User: What surface does this minibinder cover on its target, a sulfurtransferase from Betaproteobacteria?

Target: MPVQRLFVATATALMLLSIHACSRDSGPALAAPEAFAQAQAGKLTLIDIRRPDEWRQTGVAKNALRINMAHPQGASGFVQQVATEVGGDRNTPIGLICRTGNRTSHMQHALREAGFTQVYNIKEGMVGSAAGPGWIARGLPVEPCKTC

Starting binder: SPEEDLEEFLEEIEEIFERHGRPSDLLRDFQEYVREVFSYIRKNGVSNEELSEQIQFQLKFFLEDFDPDEKREVAREIREALREFIEEIEREEQ

A model of the two together, with the target as the first chain:
Amino acid sequence: MPVQRLFVATATALMLLSIHACSRDSGPALAAPEAFAQAQAGKLTLIDIRRPDEWRQTGVAKNALRINMAHPQGASGFVQQVATEVGGDRNTPIGLICRTGNRTSHMQHALREAGFTQVYNIKEGMVGSAAGPGWIARGLPVEPCKTC
Amino acid sequence: SPEEDLEEFLEEIEEIFERHGRPSDLLRDFQEYVREVFSYIRKNGVSNEELSEQIQFQLKFFLEDFDPDEKREVAREIREALREFIEEIEREEQ
Repeated sequence: MPVQRLFVATATALMLLSIHACSRDSGPALAAPEAFAQAQAGKLTLIDIRRPDEWRQTGVAKNALRINMAHPQGASGFVQQVATEVGGDRNTPIGLICRTGNRTSHMQHALREAGFTQVYNIKEGMVGSAAGPGWIARGLPVEPCKTC
Repeated sequence: SPEEDLEEFLEEIEEIFERHGRPSDLLRDFQEYVREVFSYIRKNGVSNEELSEQIQFQLKFFLEDFDPDEKREVAREIREALREFIEEIEREEQ
């Protein structure tokens, strides 16, 4: 009985998004060097959405905010935390980085659904993907986070 | 109690990770996530179905570095343990 109501809501959301979200990997993207340059210039809010174990293991991209995608309040909790960090300005340019670009494609979609207008996926991630060698292999600045 | 059921579930997760030889940092972060979701759900009166859905959605990303066959097997074992955990809580709420 409750399953049908959940499926209807889910199906409705998917149907409304399918025209623009046929591939979550096709959203706006930035290469890691460009994302770094824009963040350093104050033109991009860079957010690392990985887990604390990953932040401890590799460090965090320089000046990135740390907002774990695995939020206890789900995607809406993640979105609310991002909104708080940008002072409620949903036009703030945001660059999302995770390990390999997969998690960030999900959260890019969630943020855009919540009305954020400039959300970019750093598809090569911290450690590389088909989109590129990644933040670390490119030698871009990393800040240690051993206490994360 | 639901809190005891949670601890049994977390112990089963640990046993599953150990059978597959996976590192303590990943296990600890997953267990911490589960505790946080459980605490939120219980405090705010959110459904046990939402607890299950949130854990299952995040599980695939926690396991992303597993070999595909191992990922499937670990995910199956954890989903079974999760089902049992939810059933126990629901039985106690009656």

Model: It covers the target's largely uncharged stretch from Met69 to Gly74, nearby His106, and a charged area including Arg51, Asp53, Arg56, Arg99 and Arg103. The binder meets these with its second and third helices and a following loop. Structures and outcomes alike are computed, with effects judged from interface scores rather than experiment.

User: What does p.Phe66Ala do?

Model: It is predicted to be advantageous and gives the new working design. Neither phenylalanine nor alanine at this binder loop position touches the target consistently, so contacts do not explain the gain.

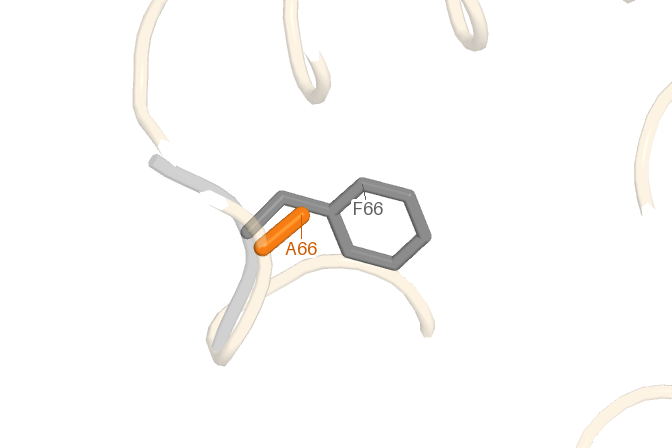
The p.Phe66Ala site, old side chain gray and new orange, with no target residue (blue in close-ups) near enough to draw. In every panel, a dashed line is a polar contact in that particular model; the discussion ignores those that don't recur across predictions.

User: And p.Tyr40His + p.Gln54Arg + p.Phe57Arg + p.Phe62Gln?

Model: This candidate is far inferior by the score and cannot be placed reliably. It removes binder rings lying against target Gln73, Met69, His106 and Arg51, and the glutamine that hydrogen-bonds to target Gly74's backbone. Lost packing may matter, but no single substitution can be blamed.

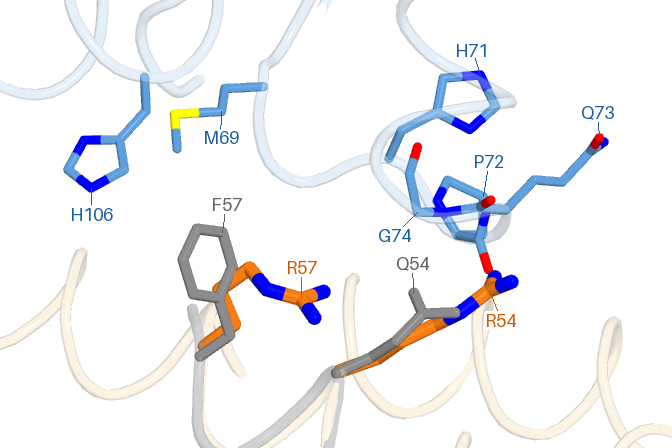
The p.Gln54Arg + p.Phe57Arg sites with target Met69, Gly74 and His106.

User: What about p.Tyr33Lys?

Model: Predicted binding is greatly reduced. Binder Tyr33, on the second helix, rests against target Ala70, whereas lysine leaves the binding position uncertain. A flexible, charged chain probably covers that small nonpolar patch less well than a ring.

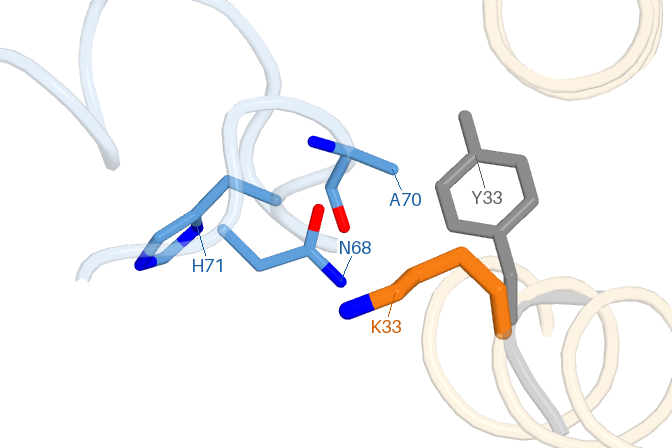
The p.Tyr33Lys site with target Asn68, Ala70 and His71.

User: How does p.Leu26Phe + p.Tyr33Thr + p.Glu36Gln + p.Phe62Val fare?

Model: It is much less likely to bind, by the model, and yields no dependable arrangement. Binder Leu26 only grazes the target, while Tyr33, Glu36 and Phe62 meet target Ala70, Pro72 and Arg51, respectively. Shrinking both aromatic residues could leave gaps, although their effects are not isolated.

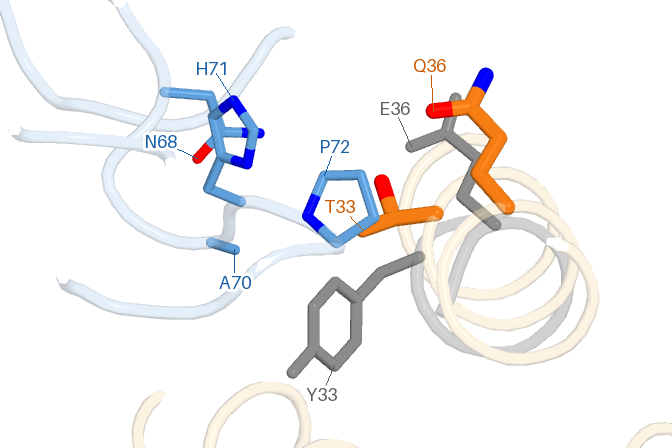
The p.Tyr33Thr + p.Glu36Gln sites with target Ala70, His71 and Pro72.

User: And p.Asp65Lys?

Model: It is predicted to be severely damaging. Asp65 in the binder's loop forms a salt bridge with target Arg99. Lysine's contacts are unresolved, but reversing the charge plausibly turns attraction into repulsion.

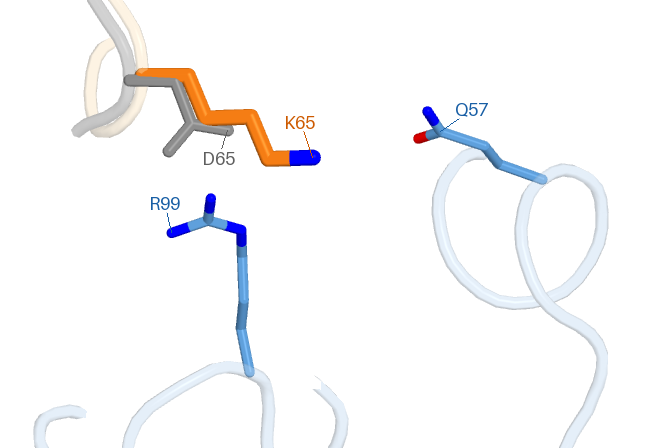
The p.Asp65Lys site with target Gln57 and Arg99.

User: What happens with p.Phe62Gln + p.Glu64Leu?

Model: Predicted binding is sharply reduced, with no trustworthy placement. The binder gives up its ring against target Arg51 and its salt bridge to target Arg103. Either loss might outweigh any relief from removing a negative charge near target Glu54.

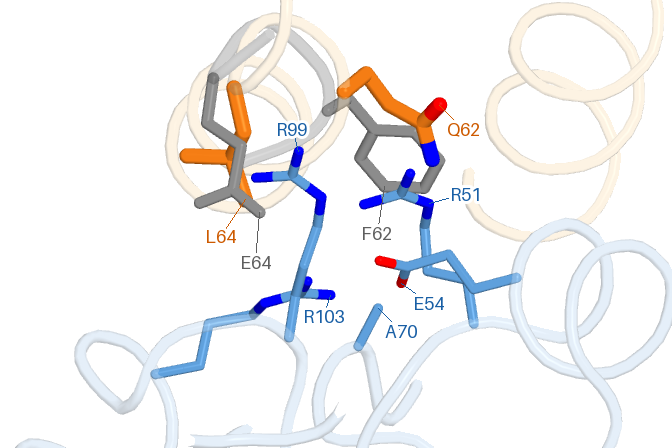
The p.Phe62Gln + p.Glu64Leu sites with target Arg51, Glu54 and Arg103.

User: What about p.Asp25Val + p.Leu26Asp + p.Phe61Ile + p.Asp65Ile?

Model: By the score it is far inferior, and its contacts are uncertain. In the working design, Asp25 and Asp65 pair with target Arg56 and Arg99, Leu26 is peripheral, and Phe61 nestles against target Met69, Arg103 and His106. Branched nonpolar residues supply neither charge nor a flat ring, which may explain the combined loss.

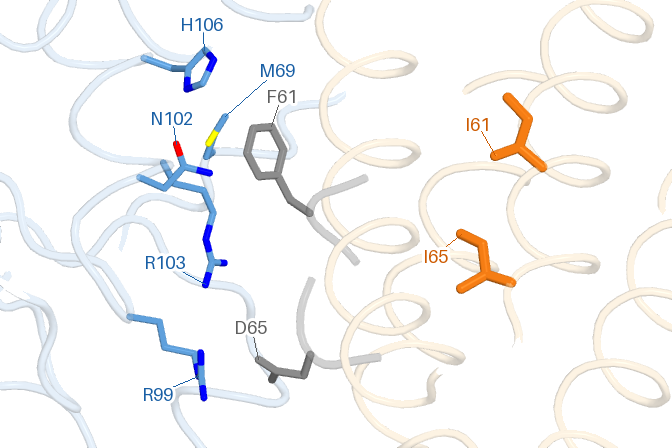
The p.Phe61Ile + p.Asp65Ile sites with target Met69, Arg99, Arg103 and His106.

User: And p.Gln58Glu?

Model: The model makes this candidate much less likely to bind. On the binder's third helix, glutamate still touches target Ala70 but loses the hydrogen bond to target Met69's backbone, probably because it lacks glutamine's amide donor. Binder Asp25 also loses its salt bridge to target Arg56.

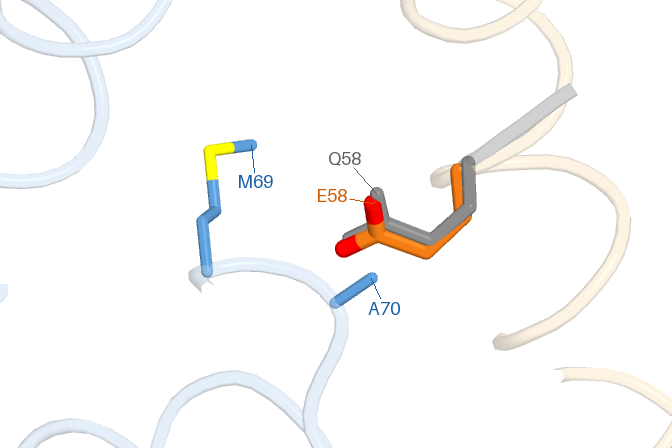
The p.Gln58Glu site with target Met69 and Ala70.

User: What does p.Tyr33Met + p.Gln54Asn do?

Model: The pair is predicted to be strongly damaging, leaving the complex ill-defined. Methionine removes the ring over target Ala70, and the shorter asparagine may not reach target Gly74's backbone. Either could be responsible.

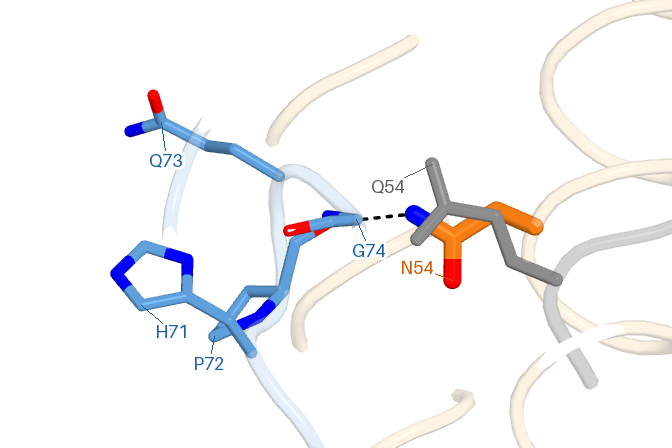
The p.Gln54Asn site with target Pro72, Gln73 and Gly74.

User: How does p.Asp29Ser + p.Glu36Asp fare?

Model: Predicted binding is improved, and both second-helix substitutions join the working design. Binder Asp29 pairs with target Arg56 and bonds to target Asp53's backbone, but sits near that residue's negative charge. Serine hydrogen-bonds to Asp53 without the repulsion, perhaps outweighing the loss of the salt bridge and of binder Phe61's backbone bond to target Arg51. Binder Asp36 keeps the contact with target Pro72 and may also contribute.

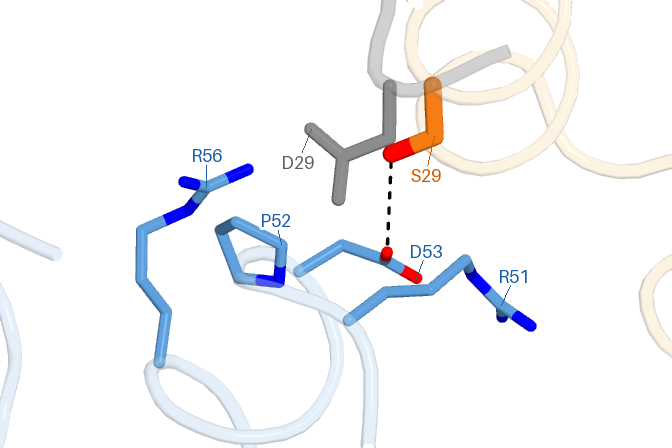
The p.Asp29Ser site with target Arg51, Pro52, Asp53 and Arg56.

User: And p.Tyr33Phe + p.Val37Tyr + p.Gln54Glu + p.Phe57Met?

Model: This candidate is superior by the score and becomes the working design. Binder Phe33 reaches target His71 as well as Ala70, and binder Tyr37 lies against target Gln73 and Gly74, whereas valine meets Pro72. Binder Gln54 by now only brushes target Gly74 and Ala75; glutamate fits against both and hydrogen-bonds to Ala75's backbone. Binder Met57 retains target Met69 and His106 but loses Met107.

Elsewhere, binder Phe61 gains contact with target Asn102, binder Glu64 adds a salt bridge to target Arg99, and binder Tyr40 leaves target Pro72. Closer coverage of the target's loop may explain the gain, which belongs to the group.

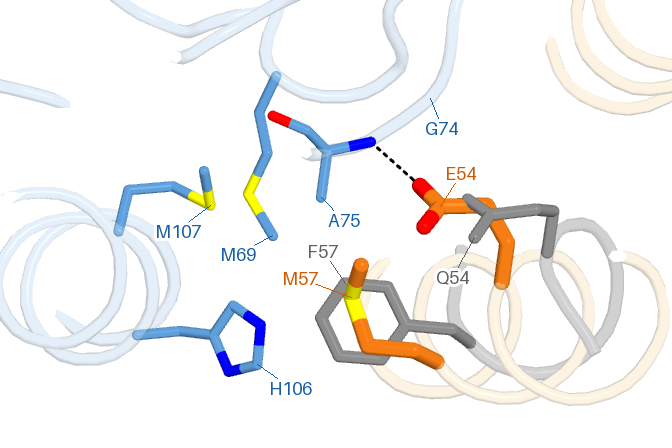
The p.Gln54Glu + p.Phe57Met sites with target Met69, Gly74, Ala75 and His106.

User: What about p.Leu26Met + p.Glu54His?

Model: Predicted binding is greatly reduced. Binder Met26, like leucine, scarcely reaches the target. Binder His54 touches target Gly74 but loses Ala75 and its backbone hydrogen bond, while binder Phe33 loses target His71. That suggests histidine is the costlier change, without isolating it.

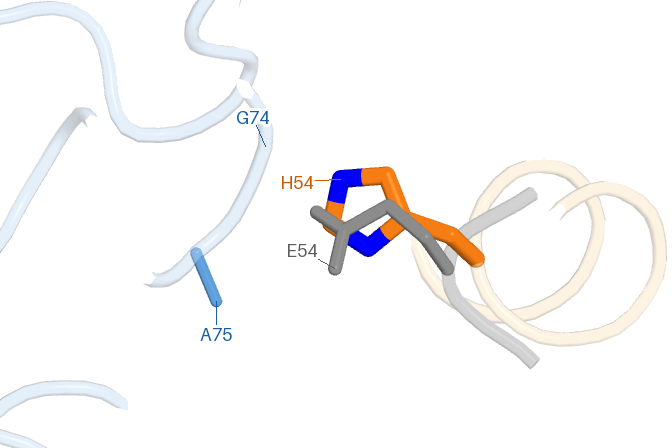
The p.Glu54His site with target Gly74 and Ala75.

User: And p.Ile16Ser?

Model: It is predicted to be tolerated, scoring about the same, and the working design keeps isoleucine. Neither residue on the binder's first helix steadily contacts the target. Binder Glu64 loses its bridge to target Arg99, apparently at little cost.

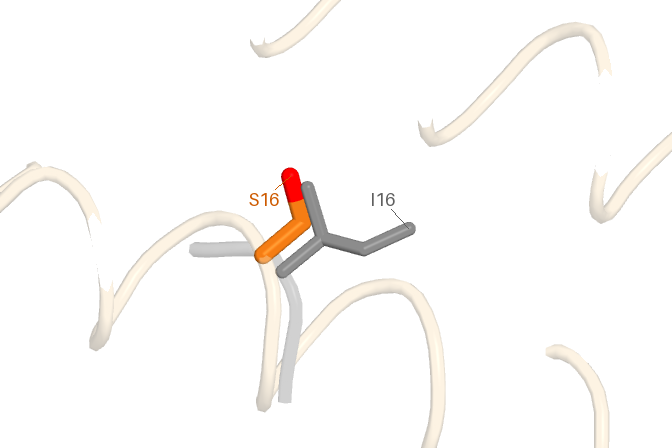
The p.Ile16Ser site, with no target residue near enough to draw.

User: What happens with p.Tyr40Lys + p.Glu64Arg?

Model: Binding becomes far less likely, by the model, which finds no convincing fit. The ring against target Gln73 disappears, and a positive charge replaces the acid pairing with target Arg99 and Arg103. Repulsion and lost packing could both contribute.

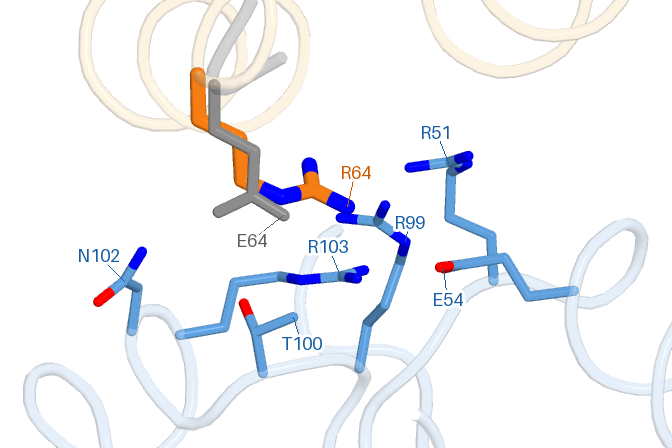
The p.Glu64Arg site with target Glu54, Arg99 and Arg103.

User: And p.Asp25Glu + p.Met57Lys + p.Phe61Tyr + p.Phe62Met?

Model: Together they are predicted to be severely damaging, with the new contacts unresolved. Binder position 25, near target Asp53, stays acidic. The other substitutions add a charge and a hydroxyl to side chains that meet target Met69 and His106, and remove the ring against target Arg51 and Ala70. They may jointly disrupt nonpolar packing.

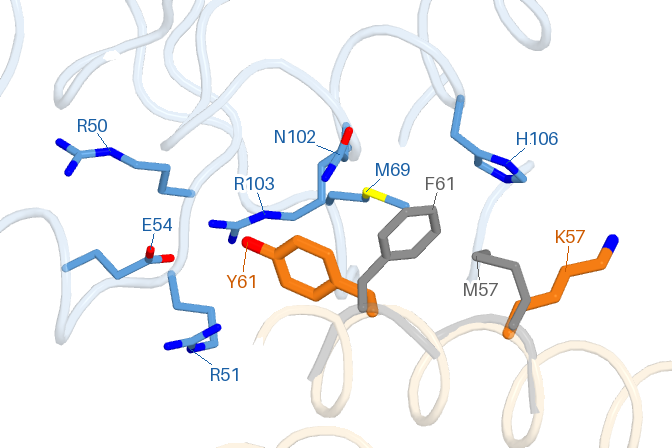
The p.Met57Lys + p.Phe61Tyr sites with target Met69, Asn102, Arg103 and His106.

User: Which design is best overall?

Model: The one carrying p.Asp29Ser + p.Tyr33Phe + p.Glu36Asp + p.Val37Tyr + p.Gln54Glu + p.Phe57Met + p.Phe66Ala. It is far superior to the start by the score, and its interface is predicted with confidence.

Final binder: SPEEDLEEFLEEIEEIFERHGRPSDLLRSFQEFVRDYFSYIRKNGVSNEELSEEIQMQLKFFLEDADPDEKREVAREIREALREFIEEIEREEQ

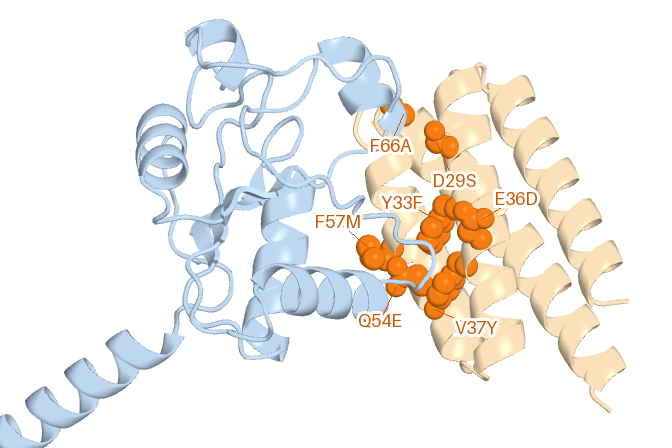
The final complex, target pale blue and binder pale orange, with side chains that differ from the start as orange spheres.

User: What does this target want from a binder?

Model: Judging from single substitutions, the predictions favor a binder with a ring at 33 over target Ala70, glutamine at 58 for target Met69's backbone, an acid at 65 facing target Arg99, and alanine over phenylalanine at 66.

Less certainly, grouped substitutions favor nonpolar binder Met57, Phe61 and Phe62 around target Met69, His106 and Arg51, and binder Asp36, Tyr37, Tyr40 and Glu54 along target Pro72 to Ala75. They also support a small neutral hydrogen-bonding residue at binder position 29 beside target Asp53, and an acid at 64 for target Arg103. The predictions argue against positive charges facing the target's arginines, stripping rings from binder positions 33, 61 and 62, and sacrificing hydrogen bonds to the backbone of target Met69 or Ala75.